# Antibody variants against a TusA family sulfurtransferase

The starting design is an antibody Fv that sits across a mostly helical face of its target, a TusA family sulfurtransferase from Pseudomonadota. Every structure and outcome described here comes from computation, and none has been measured in an experiment.

Target sequence: MQIDKEIDARGLNCPLPLMKARKAIAEMQSGQVLRVVATDSASMRDFLAYARQAGHEMLEQQNVGREYIHVLRCR

Starting design: VH: QVQLVQSGAEVKKPGASVKVSCKASGYTSTFSLVHWVRQAPGQGLEWVGWILTLAGSTFYAQKFRGRVTMTRDTSISTAYMELSRLRSDDTAVYYCARIPELSDDFYLAYWGRGTLVTVSS VL: QAVLTQPPSVSGAPGQRVTISCTGSSSVNLEIKEVHWYQQLPGTAPKLLIYGDSNRPSGVPDRFSGSKSGTSASLAITGLQAEDEADYYCQSLPTGTGAVVFGGGTQLTVL

Folding the sequences together gives this model.
């Protein structure tokens, strides 16, 4: 799976990781893939809610150590 | 253009609670980061906290933790701020404010007109 | 502790230039964080005047300008008019938190 854009949101608290992702997605094309790495556990709920509301596909959502990884395909 | 319509003035006694509403109208997205800012008479602006209406996530200034609760009803595009155990120094105008839809920084582009909350014995 | 410091008041005559400073404490590092400015006319809600250090929203006259150097930001008002008499607040975001910090405010008097 090709990642078209990656955001390092480690050390950022809610809602900053989501705000950055939304801004990046606004510049991306339908079908492109965004990967976000966060350290705030609230990102798990925020990104799931966002993907559902905006119609983006959540390809991956994992907790790996202290990191929370979100991979979305743009609608 | 976004308009923020706040509930009317409230008069409360010490120890009571108050719940202020903030309804968004006009062109808005379902993503909304709503800030609450208060201003006591003759004083400066004091940030209370924010709510992310999409997920219900909140963040409160340390001064208000334990006394403030922010909620929302997305079906009517309305955010709420409830402040409990009121004291006289909670007398202030309470503003709601919003960031632009695609901002990645906290600058408050849209403001309600404010709700005066008076706490007197 | 996250503090933005502004002078309590400034004054100027019509047509003059005034500046309002905003200096961040160590936990509000203005070298990294952007500064935003608000105008509050008497009896009204605050209005966004400058965002992102120096950007003017639509409808804000170009006689209002923002700048930033080091840990200090400045709002400049040229061609001062009576209608500029208001309170002015700077605002930023402390490093590493989702919190918001306002300066104490500056009362501008037009003489």
């Amino acid at each position: 799976m090709q990642i078209d854009k990656e955001i390092d949101a480690r050390g950022l608290n809610c809602p900053l990781p989501l705000m950055k992702a939304r801004k990046a997605i606004a510049e991306m094309q339908s079908g492109q893939v965004l990967r976000v790495v966060a350290t705030d556990s609230a990102s798990m709920r925020d990104f799931l809610a966002y993907a559902r509301q905006a119609g983006h596909e959540m390809l991956e959502q994992q907790n790996v150590g202290r990191e929370y990884i979100h991979v979305l395909r743009c609608r | 253009q976004v308009q923020l319509v706040q509930s009317g003035a409230e008069v409360k006694k010490p120890g009571a609670s108050v719940k202020v509403s903030c309804k968004a109208s006009g062109y808005t997205s379902t993503f909304s980061l709503v800030h609450w800012v208060r201003q006591a008479p003759g004083q400066g602006l004091e940030w209370v906290g924010w709510i992310l209406t999409l997920a219900g996530s909140t963040f409160y200034a340390q001064k208000f933790r334990g006394r403030v609760t922010m909620t929302r009803d997305t079906s009517i595009s309305t955010a709420y701020m409830e402040l409990s155990r009121l004291r006289s120094d909670d007398t202030a105008v309470y503003y709601c404010a919003r960031i632009p839809e695609l901002s990645d920084d906290f600058y408050l582009a849209y403001w309600g007109r404010g709700t005066l909350v008076t706490v007197s014995s | 502790q996250a503090v933005l410091t502004q002078p309590p008041s400034v004054s100027g005559a019509p047509g003059q230039r005034v500046t309002i400073s905003c200096t961040g404490s160590s936990s509000v590092n203005l070298e990294i964080k952007e500064v935003h400015w608000y105008q509050q006319l008497p009896g009204t809600a605050p209005k966004l005047l400058i965002y992102g250090d120096s950007n003017r929203p639509s409808g804000v006259p170009d006689r209002f300008s923002g700048s930033k150097s080091g840990t200090s930001a400045s709002l400049a008002i040229t061609g001062l008019q009576a209608e500029d008499e208001a309170d002015y607040y700077c605002q930023s975001l402390p490093t590493g938190t989702g919190a918001v910090v306002f300066g104490g405010g500056t009362q501008l008097t037009v003489l």

Numbering runs sequentially along each chain, and antibody residues are marked heavy or light. Heavy Leu33, Trp50, Ile99 and Phe106 cover a nonpolar patch formed by target Cys14, Pro15, Leu16 and Met19, while heavy Phe31 rests against target Leu18 and Arg22. In CDR-H3, heavy Glu101 pairs with target Arg22, and heavy Asp104 with target Lys20 and Lys23. CDR-H2 lies along the target stretch from Arg45 to Gln53, and light Gly96 adds a backbone hydrogen bond to target Asn13.

Each variant is built on, and compared with, the best design so far, called the incumbent.

## CDR-H2 and the neighbouring heavy loops

Heavy L54I is predicted to be harmless, making little difference, and the starting design remains the incumbent. Isoleucine meets target Ala49, Tyr50 and Gln53 just as leucine does, so this surface appears to accept either branching pattern.

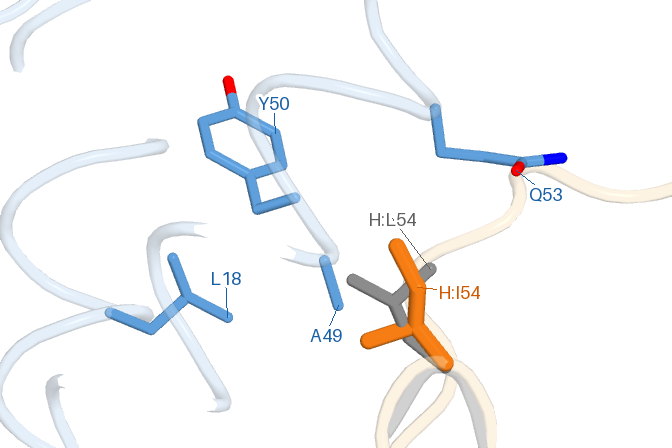
Heavy L54I is shown with the old side chain in gray, the new one in orange, and target Leu18, Ala49, Tyr50 and Gln53 in blue. Throughout, dashed lines are the polar contacts of just the one model drawn; only those that persist from model to model count as bonds in the text.

Combining heavy S29L, F31W and L54I has a neutral predicted effect, and none is kept. Heavy Leu29 gives up serine's faint contact with target Arg22, and heavy Ile54 loses target Ala49. The larger ring of heavy Trp31 reaches target Met19 as well as Leu18 and Arg22. These shifts may be individually minor or may cancel.

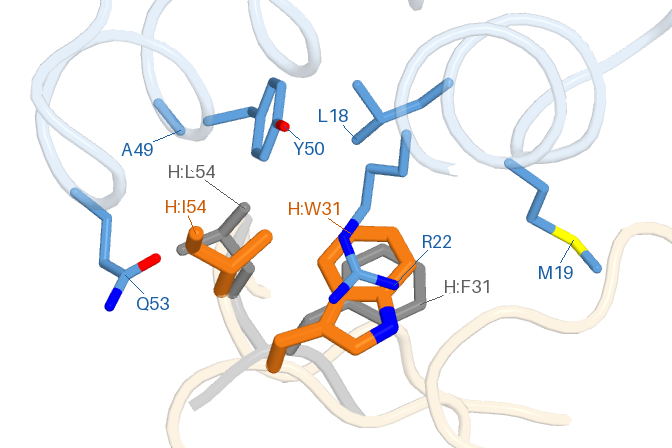
Heavy L54I and F31W are shown with target Leu18, Met19, Arg22, Ala49, Tyr50 and Gln53.

Heavy A55I is predicted to be helpful and gives a new incumbent. Alanine touches only target Asp46, whereas isoleucine extends to target Ala49. Heavy Phe31 and Leu33 also gain contact with target Met19, although heavy Thr30 and Leu54 lose some packing and heavy Ser57 loses its hydrogen bond to target Asp46. Fuller nonpolar coverage of the helix plausibly outweighs those losses.

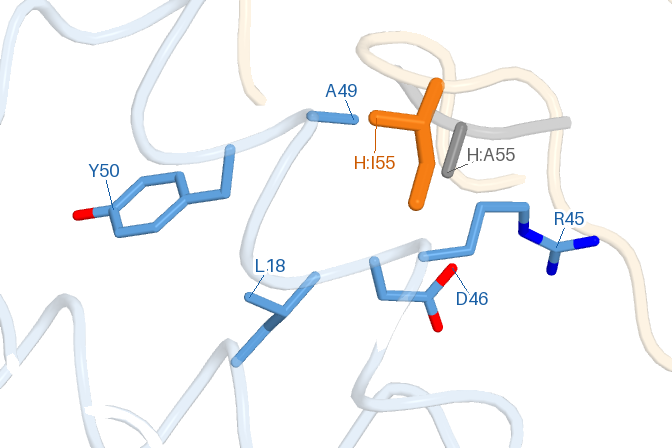
Heavy A55I is shown among target Leu18, Arg45, Asp46, Ala49 and Tyr50.

Together, heavy I55V, E101Y and S103F are predicted to be very harmful, and the incumbent stands. Heavy Val55 touches target Arg45 in place of Asp46 and Ala49. Heavy Tyr101 hydrogen-bonds to target Arg22 but cannot form glutamate's salt bridge, and heavy Phe103, like serine, only grazes target Met19. Heavy Phe31 and Leu33 also lose that methionine. No single substitution can be blamed from this variant.

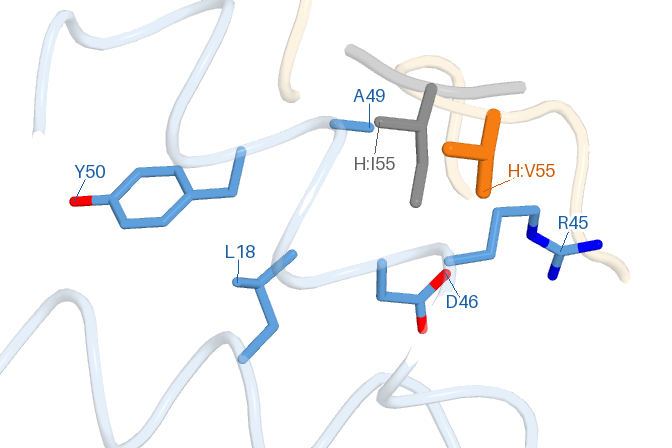
Heavy I55V is shown near target Arg45, Asp46, Ala49 and Tyr50.

## Around target Pro15, Met19 and Arg22

The variant carrying heavy F31Q, W50Q and D104Y is predicted to be very harmful and is set aside. It cannot be placed reliably on the target, so its contacts are unknown. In the incumbent, heavy Phe31 lies against target Met19, Arg22 and Tyr50, heavy Trp50 covers target Cys14 and Pro15, and heavy Asp104 pairs with target Lys23. Removing both rings and the charge probably takes away too much support at once.

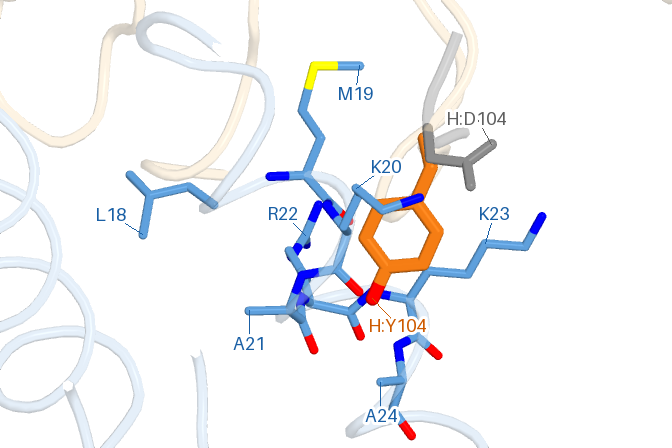
Heavy D104Y, laid onto the incumbent's pose, is shown beside target Leu18 through Ala24.

For heavy F31K alone, the prediction is harmful, so phenylalanine stays. The ring's packing against target Met19, Arg22 and Tyr50 gives way to just a backbone hydrogen bond to that arginine. Lysine likely suits the site poorly because it lacks a broad nonpolar face and brings positive charge to an already basic helix.

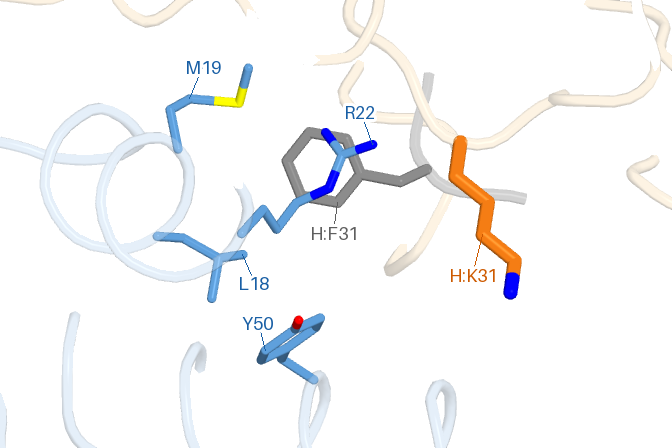
Heavy F31K is shown with target Leu18, Met19, Arg22 and Tyr50.

Light G98S, in CDR-L3, is predicted to be helpful and is carried forward. Glycine makes no lasting contact, while serine hydrogen-bonds to the backbone of target Cys14. A small polar side chain seems to secure this target loop, even though heavy Leu33 loses contact with target Met19.

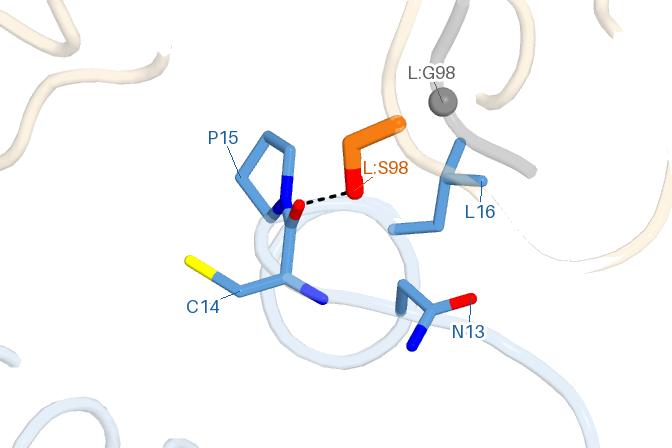
Light G98S is shown beside target Asn13, Cys14, Pro15 and Leu16.

Heavy F106L, in CDR-H3, joins the incumbent as a substitution predicted to be helpful. Leucine keeps the contacts with target Leu16 and Met19 but drops Pro15, and heavy Asp104 gains a salt bridge to target Lys20. The smaller hydrophobic side chain may let the loop settle more favorably against the helix.

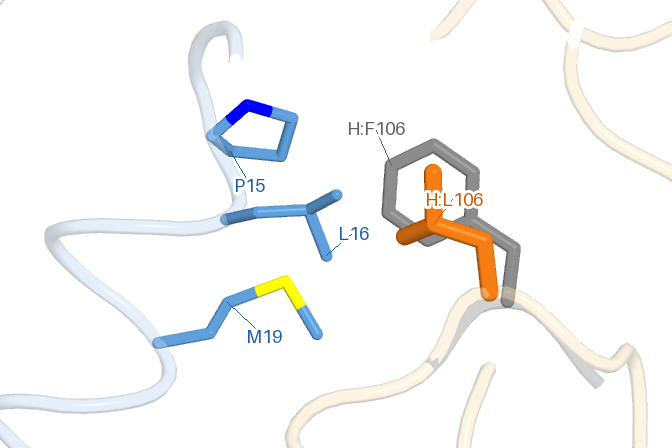
Heavy F106L is shown with target Pro15, Leu16 and Met19.

## Target Asp46 and the basic helix

Heavy S57T and E101D with light T97S are predicted to be harmless but bring no gain, leaving the incumbent unchanged. Heavy Thr57 hydrogen-bonds to target Asp46, which serine only brushes. Heavy Asp101 preserves the salt bridge to target Arg22. Light Ser97 keeps threonine's hydrogen bond to target Asn13, as expected for a bond made through the backbone.

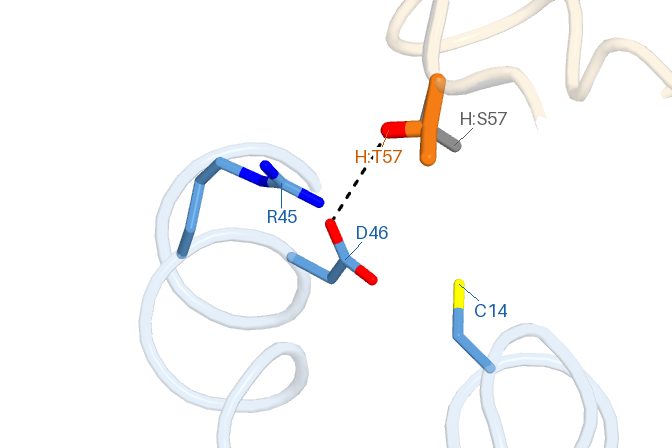
Heavy S57T is shown with target Cys14, Arg45 and Asp46.

On its own, heavy E101Y is predicted to be neutral and is not adopted. Tyrosine trades the salt bridge for packing against target Arg22, suggesting that the charge pair is dispensable. The earlier loss with heavy I55V and S103F may therefore stem from those substitutions or from the combination, though the incumbent has changed since.

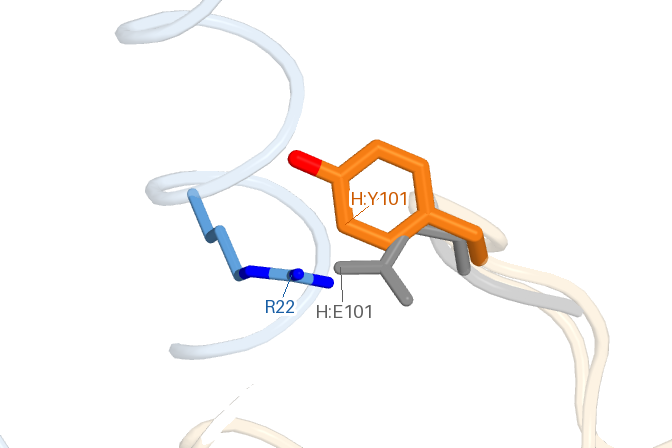
Heavy E101Y is shown beside target Arg22.

Shortening the same side chain with heavy E101D is predicted to be harmless, with no advantage over glutamate, which stays. Either acid reaches target Arg22 and forms the salt bridge.

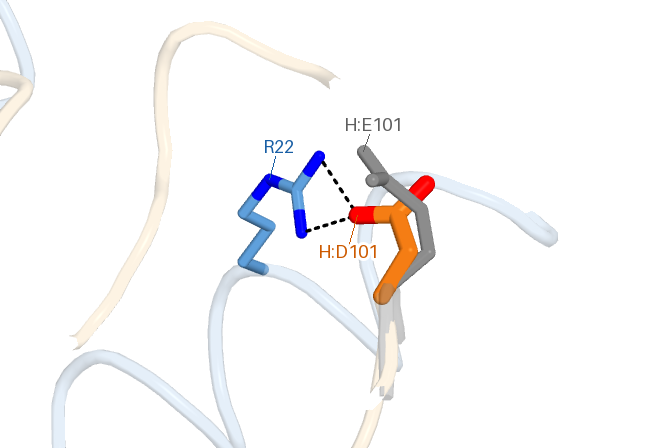
Heavy E101D is shown beside target Arg22.

Heavy S103Y is predicted to be harmful, and serine is retained. Both side chains make only marginal contact with target Met19, so the contacts do not explain the loss.

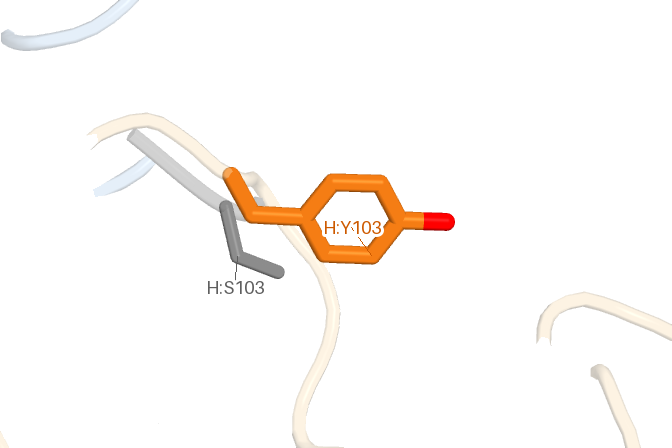
Heavy S103Y is shown with no target residue close enough to draw.

As a group, heavy S57K, I99T and D105T are predicted to be helpful, and all three enter the incumbent. Where serine hardly reaches target Asp46, heavy Lys57 forms a salt bridge with it and lies against both it and target Cys14. Heavy Thr99 gives up most of isoleucine's contact with target Met19, and heavy Thr105 stays at the fringe of target Leu16 and Met19. Heavy Glu101 gains packing against target Arg22. The new charge pair is an appealing explanation, but no variant isolates it.

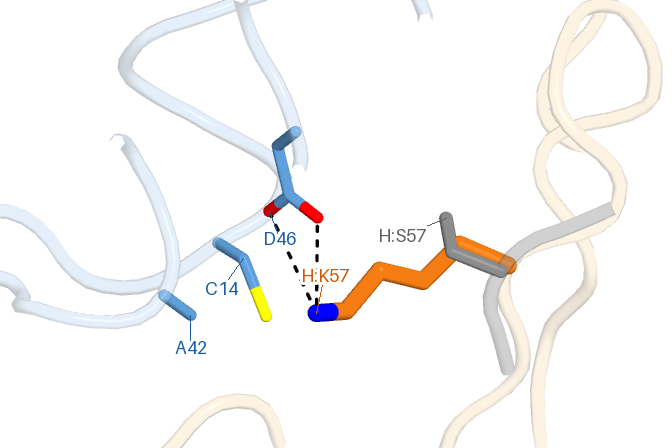
Heavy S57K is shown with target Cys14, Ala42 and Asp46.

Heavy E101Q and D104Q with light S98W are predicted to be very harmful and are dropped. The glutamines still touch the basic helix, but the salt bridges to target Arg22, Lys20 and Lys23 disappear. Light Trp98 keeps the hydrogen bond to target Cys14 and spreads onto target Asn13, while light Thr97 loses its bond to that asparagine. Lost charge pairing, added bulk at the loop, or both could be responsible.

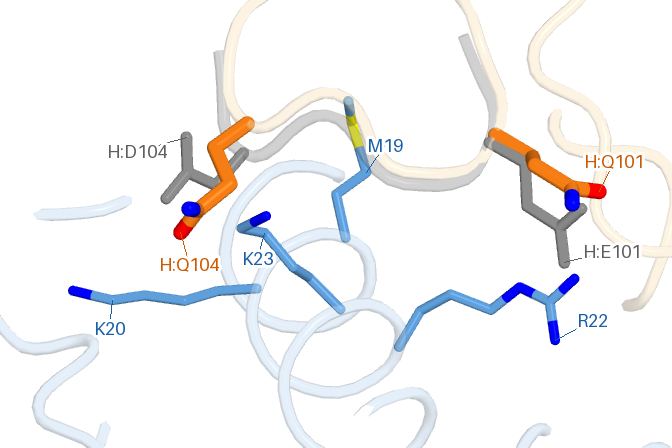
Heavy D104Q and E101Q are shown with target Met19, Lys20, Arg22 and Lys23.

The predicted effect of heavy W50V, K57H and T105F is harmful, so the incumbent holds. Heavy Val50 no longer reaches target Cys14 and Pro15, although heavy Phe59 now touches them. Heavy His57 contacts target Arg45 and Asp46, with a hydrogen bond replacing lysine's salt bridge. Heavy Phe105 only skims target Met19, and heavy Asp104 loses target Lys20. Any of these changes could contribute.

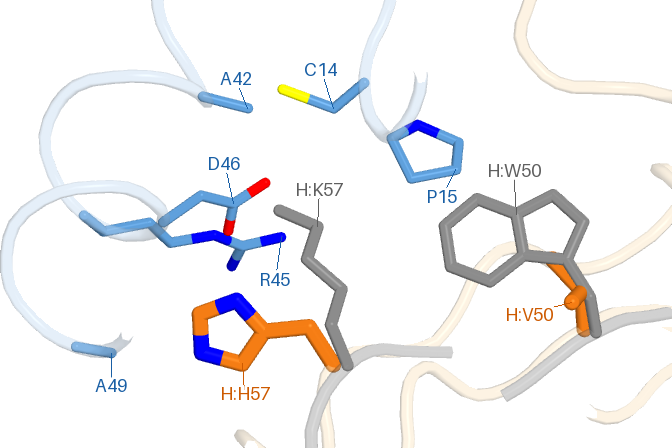
Heavy K57H and W50V are shown with target Cys14, Pro15, Arg45 and Asp46.

Taken alone, heavy E101Q is predicted to be harmless, without displacing the incumbent. Glutamine still rests against target Arg22 with no salt bridge, and heavy Ser29 gains a hydrogen bond to that arginine. This suggests that the large loss seen with heavy D104Q and light S98W depends on at least one of those two.

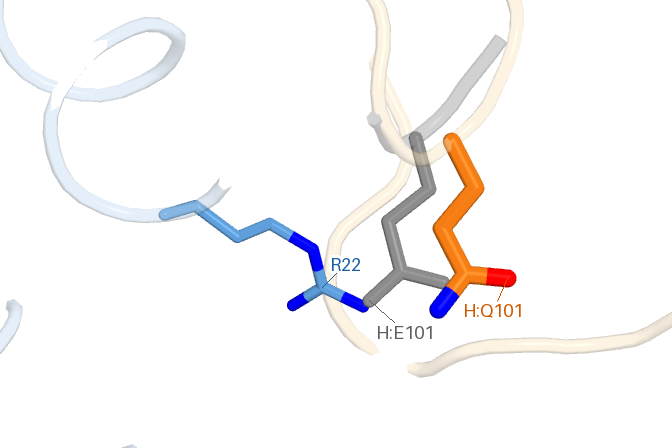
Heavy E101Q is shown next to target Arg22.

Heavy E101D, made on the present incumbent, is predicted to be neutral, and glutamate remains. This time aspartate scarcely reaches target Arg22, losing both packing and salt bridge, and light Ser98 loses its packing against target Cys14. The unchanged outcome again suggests that little depends on this charge pair.

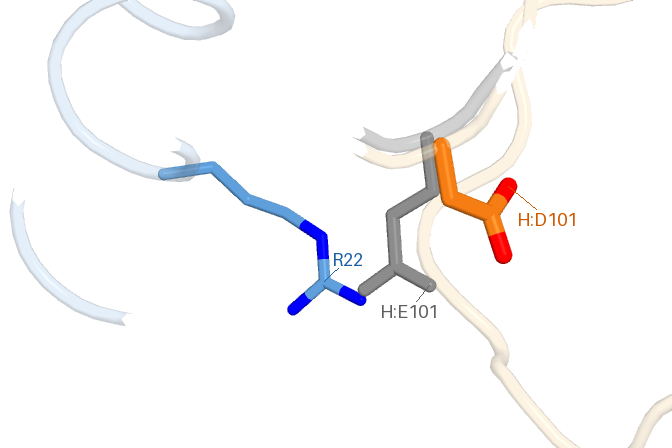
Heavy E101D is shown next to target Arg22.

## The whole interface

The best design overall carries heavy A55I, S57K, I99T, D105T and F106L, plus light G98S. It is predicted to be far better than the start, and its interface is modelled with confidence.

Final design: VH: QVQLVQSGAEVKKPGASVKVSCKASGYTSTFSLVHWVRQAPGQGLEWVGWILTLIGKTFYAQKFRGRVTMTRDTSISTAYMELSRLRSDDTAVYYCARTPELSDTLYLAYWGRGTLVTVSS VL: QAVLTQPPSVSGAPGQRVTISCTGSSSVNLEIKEVHWYQQLPGTAPKLLIYGDSNRPSGVPDRFSGSKSGTSASLAITGLQAEDEADYYCQSLPTGTSAVVFGGGTQLTVL

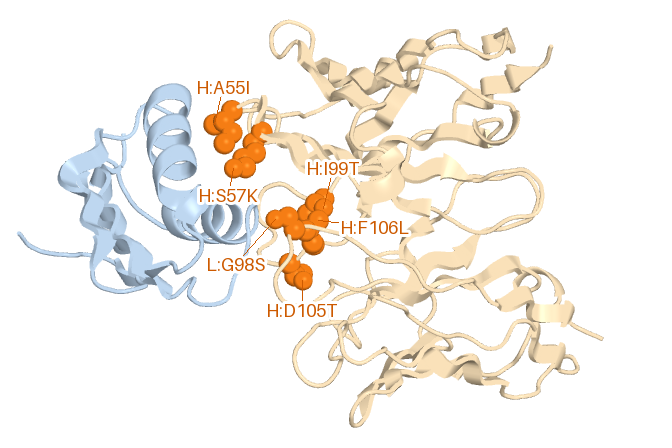
The final complex is shown with the target in pale blue, the antibody in pale orange, and side chains that differ from the start as orange spheres.

The predictions favor a nonpolar centre with complementary charges on either side. At the centre, they favor an aromatic ring at heavy 31 against target Leu18, Met19, Arg22 and Tyr50, and leucine over phenylalanine at heavy 106. Along the other target helix, isoleucine does better than alanine at heavy 55, while heavy 54 accepts leucine or isoleucine. At the target loop, serine at light 98 supplies a hydrogen bond to the Cys14 backbone.

Evidence from combined substitutions, which is less direct, supports heavy Trp50 over target Cys14 and Pro15, heavy Lys57 opposite target Asp46, and heavy Asp104 facing target Lys20 and Lys23. Heavy Leu33 and Leu102 add packing but are untested. Heavy 101 is permissive, accepting glutamate, aspartate, glutamine or tyrosine.

The predictions disfavor lysine at heavy 31, tyrosine and possibly other large rings at heavy 103, and combinations that strip away the central aromatic rings or neutralize heavy Asp104.